The target is a SnoaL-like domain-containing protein from Mycobacteriaceae, and the chain shown may be just one domain of it. The site spans a helical stretch, several neighbouring strands and the loops beside them.

Target sequence: MVVDEARLELMLARDELHALVTSYCRAVDRADYEGLREMYHPDATDSHGSFSTGGVEQFIAQLQAAQPYVRVSQHNITTTNFVVAGEKAHGEVYCLVFHTFAGPDHDVDVIIGGRYLDEYTRHDGRWKFSRRTIVADWAYQNDPSRLDFGHPSTRGSLRGKPGRDDPSIGLFCPPSG

Starting binder, a 63-residue minibinder: SDFEEQQEYAEEMLEKVEKAKKKVKEKSESGSGSGSVEEAKRELQSLLVEYLMFLTFFSFDSS

Co-folded model of the target and the binder:
Amino acid sequence: MVVDEARLELMLARDELHALVTSYCRAVDRADYEGLREMYHPDATDSHGSFSTGGVEQFIAQLQAAQPYVRVSQHNITTTNFVVAGEKAHGEVYCLVFHTFAGPDHDVDVIIGGRYLDEYTRHDGRWKFSRRTIVADWAYQNDPSRLDFGHPSTRGSLRGKPGRDDPSIGLFCPPSG
Amino acid sequence: SDFEEQQEYAEEMLEKVEKAKKKVKEKSESGSGSGSVEEAKRELQSLLVEYLMFLTFFSFDSS
């Protein structure tokens, strides 16, 4: 069977877009701000600078400010719907996001079902975010948090951690030698 | 733009959180009555949840 080139390119584009949206989840959960920055379309043609709006850098600054209050962060992509047309695409990307945030007396869990409404542009052969709008479909909160790291079902397992202290750090680094 | 307004709001909320943190610390260190410290802690808790919930719904446009 012969797969025409246009259909193959569409399949590859959808696969790359899926990898982009899942990589976003890891970058946020692991505090990989440099990786996150690389996922966004730069202002490559602006003679006034490389990035002329405060969107991405201000978002990263807010994530950095919030990091000390995050006990658990887990972003999960579920349903994805992509439309690809040449060098542009958009997507409806469903998510389930779990956070536990620290408070002065007790922690709070926030669980969100939402969707990312995305626009993507292919830049230097790679798909990147051009725009992301978050739609909140529902949210549940436990106040105080019901998180239980001592639960028998997870006893003896490695503990996930927000940011760079997570056991997965280094998993994607090539062996050095 | 709406994204700039979101960022400004987030910065304002973070400032309120930091001020509330200082208030809790000051009242705890001065030996203020337990009701005064508890009230300051409840204010901080409310501001933290509001701020962190807002960041969860943060939208942006990089183009």

The binder has two helices and a short tail. Its first helix lies along the target's helical stretch near Gln58, Gln62 and Ala65. Its second runs from the target's Pro104 loop past Tyr69 and Phe101 to Ile112, and its tail pairs with the target strand carrying Ser130 and Arg132.

However plausible they look, all structures and binding effects here are computed, not measured. Each variant is built on the best design so far, the incumbent, and compared with it.

## Variant 1: F3G and L52E

When F3G and L52E are modeled together, the complex is destabilized. Binder Phe3, in the first helix, has no consistent partner in the starting model, whereas Leu52, in the second, rests against the target's Ala66 and Phe101. The variant cannot be placed reliably, so its contacts are unknown. A carboxylate on that nonpolar patch is a likely cost, but glycine can also weaken a helix, and the two effects are not separated.

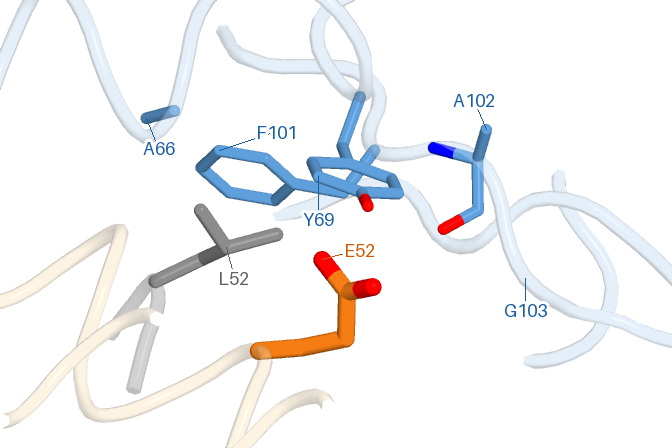
L52E near target Ala66, Tyr69 and Phe101, with the old side chain gray, the new one orange and target residues blue. Dashes in these pictures mark polar contacts in a single prediction; only those that persist from model to model count as bonds in the text.

## Variant 2: L48R

The L48R variant's predicted affinity for the target decreases. Binder Leu48, a turn before Leu52, lies against the ring of target Tyr69, and with arginine there the model finds no dependable binding mode. Arginine can stack on aromatic rings, but this spot seems to suit a compact, uncharged side chain better.

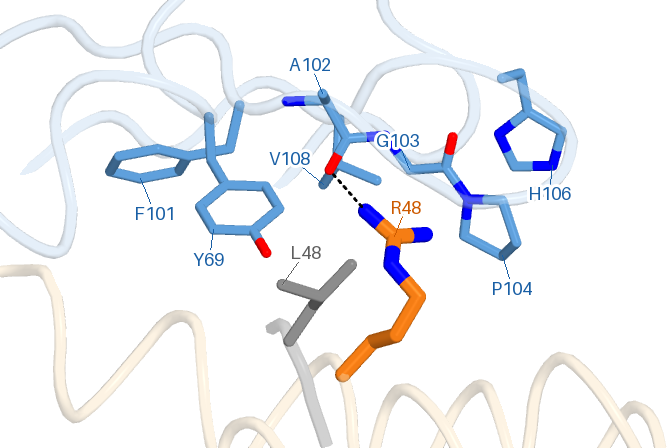
L48R beside target Tyr69, Phe101 and Pro104.

## Variant 3: L52R

Against the incumbent, the L52R variant loses on predicted affinity. Leucine's contact with target Ala66 and Phe101 gives way to an uncertain pose. This time the edit stands alone, and with the glutamate result it suggests that neither charge is welcome here, probably because burying one costs too much hydration.

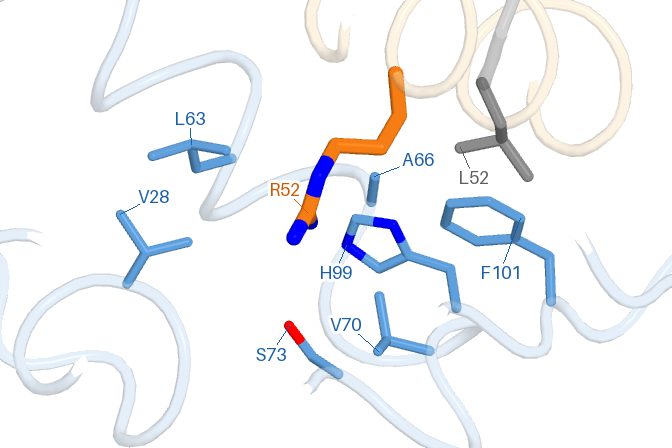
L52R among target Ala66, His99 and Phe101.

## Variant 4: A10L, Q45D, L52R and L55P

The model suggests that A10L, Q45D, L52R and L55P together leave affinity lower than before. In the incumbent, binder Ala10 and Leu55 both touch target Gln62, and binder Gln45 lies against the target's Pro104 and His106. No reliable pose emerges for the variant. Proline should disrupt the second helix and aspartate would bring negative charge near target Asp105, but L52R is unfavorable by itself, so the other edits cannot be judged.

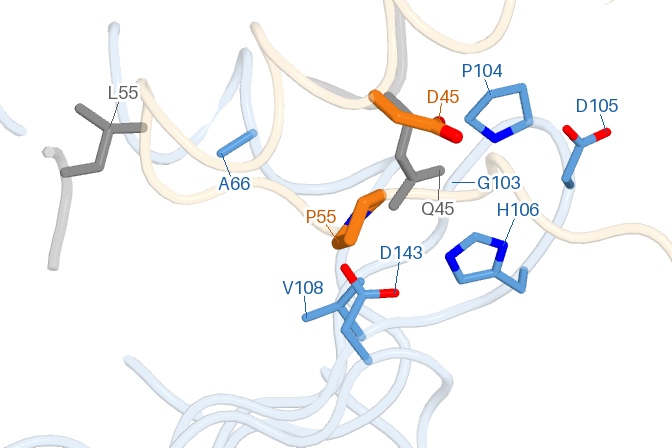
Q45D and L55P, with the variant laid onto the earlier design's pose and target Ala66, Pro104, Asp105 and His106 drawn.

## Variant 5: L52F and T56V

With L52F and T56V, predicted binding persists essentially unchanged. Binder Phe52 keeps the contact with target Phe101 and trades Ala66 for Tyr69, while Val56 meets target Ile112 just as the similarly shaped threonine does. Binder Gln7 loses its hydrogen bond to the backbone of target Gly54. Position 52 apparently accepts a larger side chain that stays nonpolar, but the pair brings no gain, and the starting design remains the incumbent.

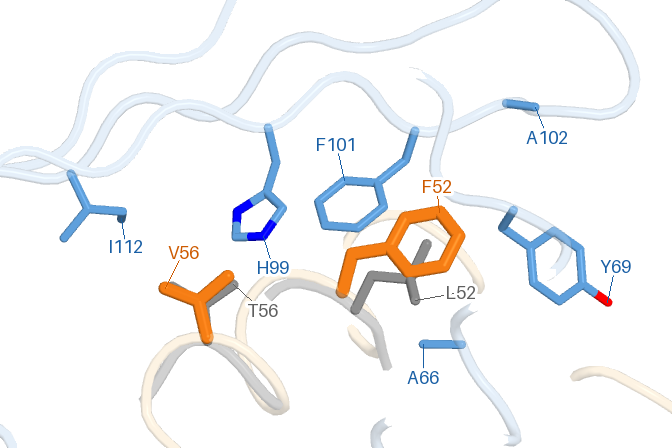
L52F and T56V with target Ala66, Tyr69, Phe101 and Ile112.

## Variant 6: F57L and F58M

When F57L and F58M are modeled, the complex is stabilized. At the end of the second helix, Leu57 keeps phenylalanine's contacts with target Ile112 and Ala136. At the start of the tail, Phe58 lies against target Phe59 and Gln62, whereas Met58 only grazes target Ile134. The hydrogen bond from binder Gln7 to target Gly54 also goes.

These contacts do not explain the gain. Slimmer side chains may let the junction of helix and tail settle more easily, though neither edit can be credited alone. Both are carried forward.

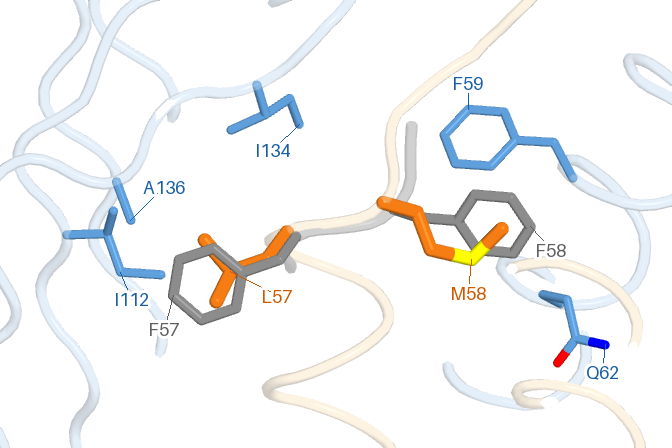
F57L and F58M with target Phe59, Gln62, Ile112, Ile134 and Ala136.

## Variant 7: E11T, V49W, T56L and S62Q

With E11T, V49W, T56L and S62Q, predicted affinity decreases sharply. In the incumbent, binder Glu11 only brushes target Gln58 and Gln62, Val49 sits on target Val108, and Thr56 lies against target His99 and Ile112. Binder Ser62 touches target Tyr40 and hydrogen-bonds to the backbone of target Phe129 and Ser130.

The variant has no trustworthy pose. Three of its edits add bulk where the chains already meet, so crowding is plausible, but no single culprit can be named.

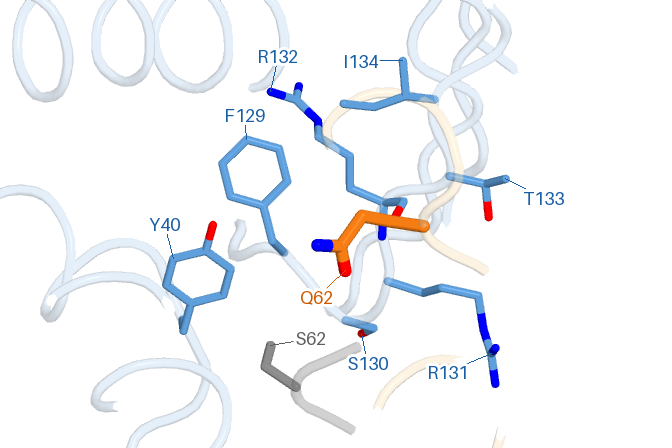
S62Q, with the variant laid onto the earlier design's pose, near target Tyr40, Phe129 and Ser130.

## Variant 8: M58I

Against the incumbent, the M58I variant loses on modeled affinity. Isoleucine exchanges methionine's slight touch on target Ile134 for contact with target Phe59, while binder Thr56 comes away from target Ile112. A side chain branched close to the backbone may constrain this junction more than flexible methionine does. Met58 stays.

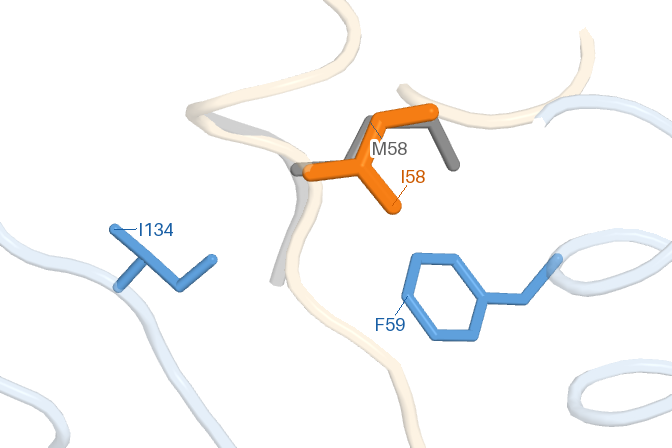
M58I with target Phe59 and Ile134.

## Variant 9: Y51W

The model suggests that Y51W leaves affinity higher than before. Binder Tyr51, in the second helix, touches and hydrogen-bonds to target Gln62. Tryptophan keeps a hydrogen bond to that residue and spreads over target Ala65, Ala66 and Tyr69. The small alanines leave room for a broad ring, so the indole probably buries more nonpolar surface while still supplying a donor.

Elsewhere, binder Thr56 picks up target Val97 and binder Ser62 leaves target Tyr40. Trp51 joins the incumbent.

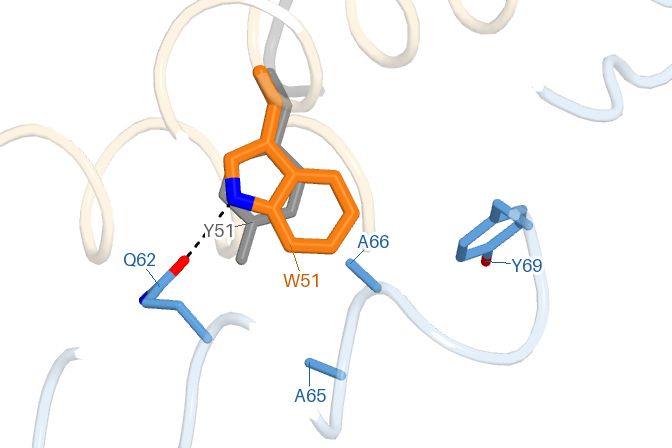
Y51W with target Gln62, Ala65, Ala66 and Tyr69.

## Variant 10: F3T and K41H

With F3T and K41H, predicted binding deteriorates. In this incumbent, binder Phe3 lies on target Gly55, a contact that threonine does not maintain. In the second helix, His41 touches target Pro104 as lysine does. Binder Thr56 loses target Val97, and binder Glu38 no longer sits close to the like-charged target Asp105, which ought to be a relief.

Glycine leaves backbone exposed for a ring to cover, so losing Phe3 is a reasonable explanation, though the edit is not tested alone.

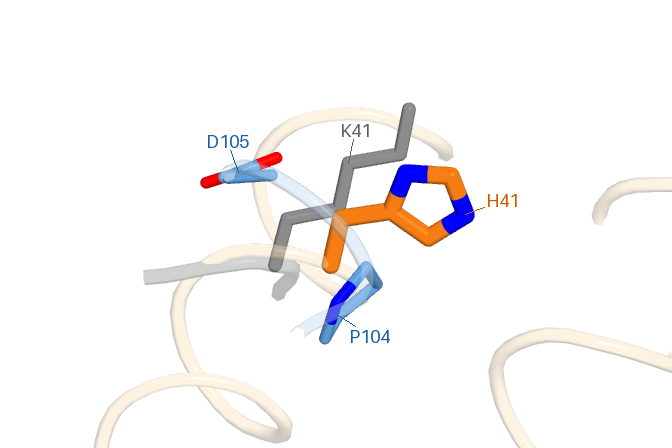
K41H beside target Pro104 and Asp105.

## Variant 11: S59N

When S59N is modeled, the stability of the complex is largely unaffected. In the tail, binder Ser59 makes only glancing contact with target Arg132 and Ile134. Asparagine rests against target Thr133 and hydrogen-bonds to the backbone of Ile134, while binder Thr56 loses target Val97. The new bond may simply replace one to water. Ser59 is retained.

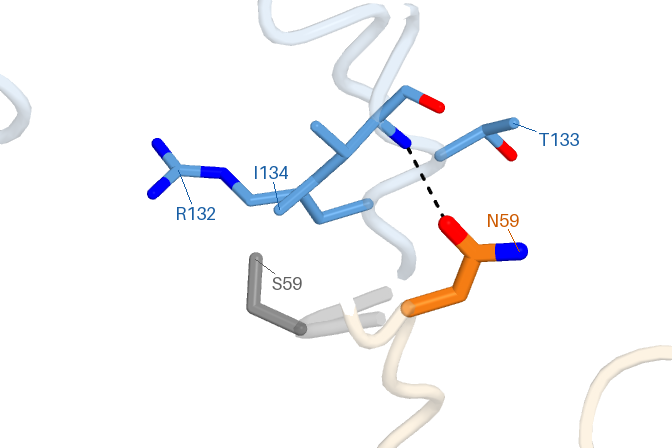
S59N, with the old binder laid onto the new pose, beside target Arg132, Thr133 and Ile134.

## Variant 12: E4M

The E4M variant's predicted affinity is maintained. Neither glutamate nor methionine at this position early in the first helix holds a lasting contact with the target, which would explain why removing the charge matters so little. The incumbent stands.

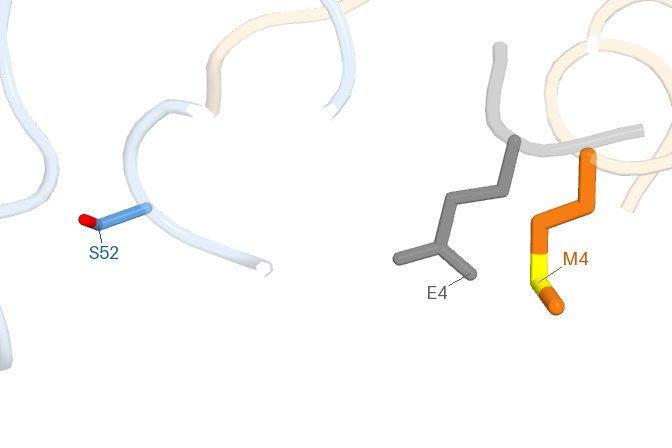
E4M with target Ser52.

## Variant 13: L57K and F60Y

Against the incumbent, the variant with L57K and F60Y loses on computed affinity. Lys57 gives up leucine's contacts with target Ile112 and Ala136 and only skims target Ile134. In the tail, Tyr60 keeps phenylalanine's contact with target Tyr40 and its backbone hydrogen bond to Arg132, but its ring now meets target Gly55 and Val56 instead of Arg132.

Binder Thr56 also loses target Val97 and Ile112, and binder Lys41 loses target Pro104. Putting a charge on the nonpolar strand surface is the likelier cause, although the edits come as a pair.

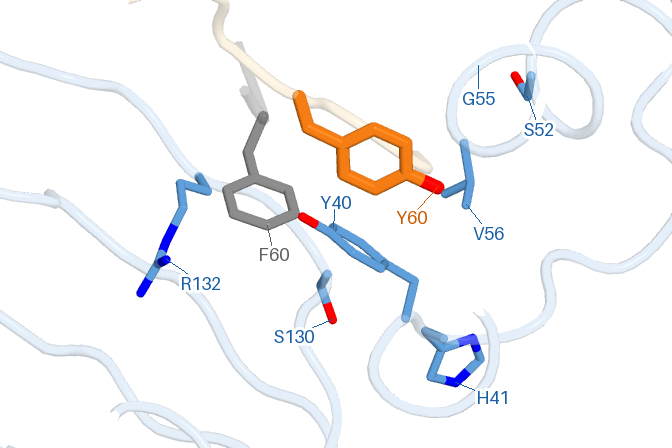
F60Y with target Tyr40, Gly55, Val56 and Arg132.

## Variant 14: L44M

The model suggests that L44M leaves affinity higher than before. Binder Leu44, in the second helix, touches target Pro104, and methionine keeps that contact while extending to target Tyr69. The longer, flexible chain seems able to bridge the target's loop and helix, and sulfur sits well against aromatic rings.

Next door, binder Gln45 shifts from target Pro104 to Asp105, and binder Thr56 loses target Val97, which is evidently dispensable. Met44 is carried forward.

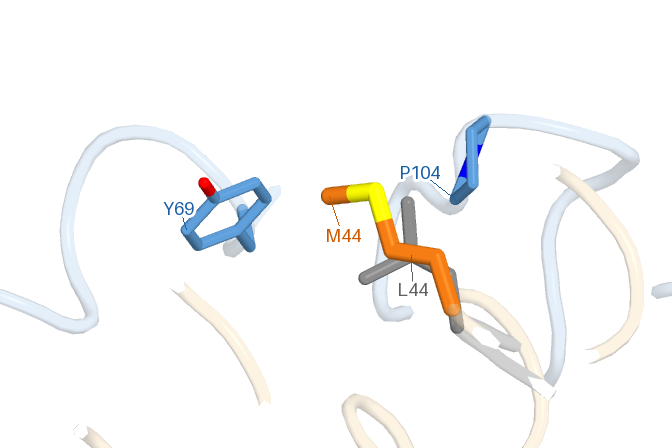
L44M with target Tyr69 and Pro104.

## Variant 15: E4Q

With E4Q, modeled binding remains about the same. Like glutamate, glutamine finds no regular partner on the target. Binder Gln7 gains a hydrogen bond to the backbone of target Gly55 without evident benefit. Position 4 again seems indifferent to charge, and the incumbent is kept.

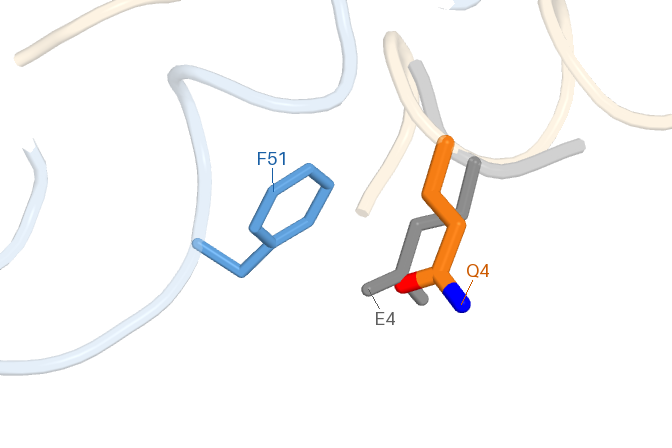
E4Q with target Phe51.

## Variant 16: E4M, Q7I, V49L and F60Y

When E4M, Q7I, V49L and F60Y are modeled together, the complex is stabilized. Met4 brushes target Gly54 and Gly55, where glutamate has no stable contact. Ile7 keeps glutamine's contact with target Gln58 and adds target Phe59, and Leu49 takes over from valine on target Val108. Tyr60 retains target Tyr40 and the backbone bond to Arg132, while its other contacts move from target Tyr24, Phe59 and Arg132 to Val56, Phe129, Ser130 and Arg131.

Binder Phe3 and Met58 also reach target Phe59, suggesting that a nonpolar cluster forms around that ring. Binder Ser62 settles against target Ser130, while Thr56 loses target Ile112 and Leu57 loses target Ala136. E4M alone is neutral in an earlier incumbent and F60Y also appears in a losing pair, so the credit belongs to the set. All four edits are kept.

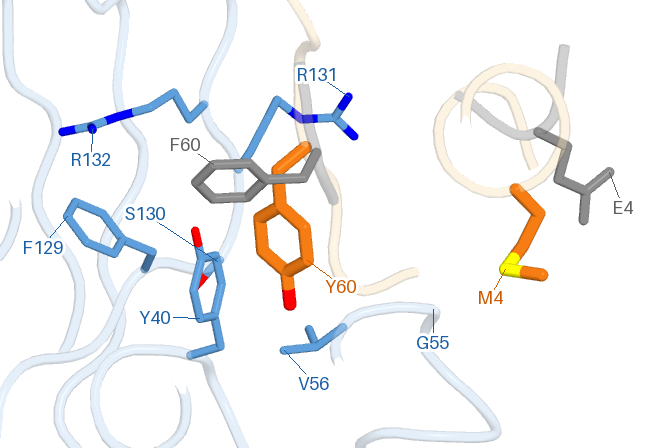
F60Y and E4M with target Tyr40, Gly55, Val56, Phe129, Ser130, Arg131 and Arg132.

## What the predictions favor

The last variant is the best overall, with a confidently modeled interface and predicted binding far better than the starting design's. It carries E4M, Q7I, L44M, V49L, Y51W, F57L, F58M and F60Y.

Final binder: SDFMEQIEYAEEMLEKVEKAKKKVKEKSESGSGSGSVEEAKREMQSLLLEWLMFLTLMSYDSS

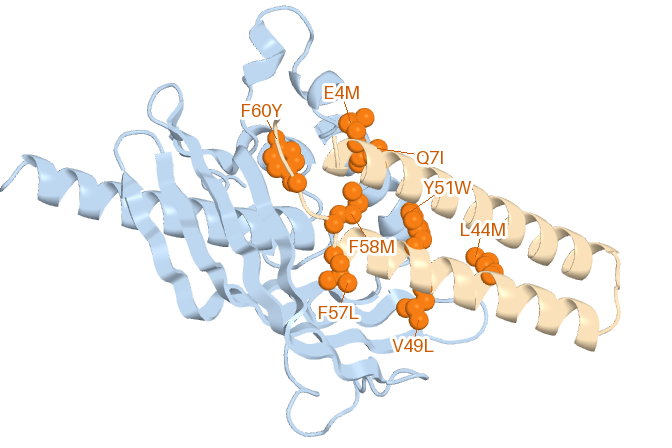
The whole final complex, with the target pale blue, the binder pale orange and side chains that differ from the start as orange spheres.

The predictions favor a largely nonpolar face on the binder's second helix. Methionine at 44 spans target Tyr69 and Pro104, leucine at 48 lies on Tyr69, and tryptophan at 51 covers Ala65, Ala66 and Tyr69 while hydrogen-bonding to Gln62. Binder position 52 suits leucine, or perhaps phenylalanine, against target Phe101, and leucines at 49 and 57 fit target Val108 and Ile112.

Around target Phe59, the favored design gathers binder Phe3, Ile7 and Met58, though their separate contributions are uncertain. Its tail keeps backbone hydrogen bonds to target Ser130 and Arg132, with an aromatic residue at binder position 60 against target Tyr40. Binder position 4 tolerates several side chains, and 59 takes serine or asparagine.

The clearest things to avoid, by these predictions, are arginine at binder positions 48 and 52 and isoleucine in place of Met58. With less certainty, since the edits come in groups, they also argue against glutamate at 52, lysine at 57, a small residue at 3, and adding bulk at 49, 56 and 62 all at once.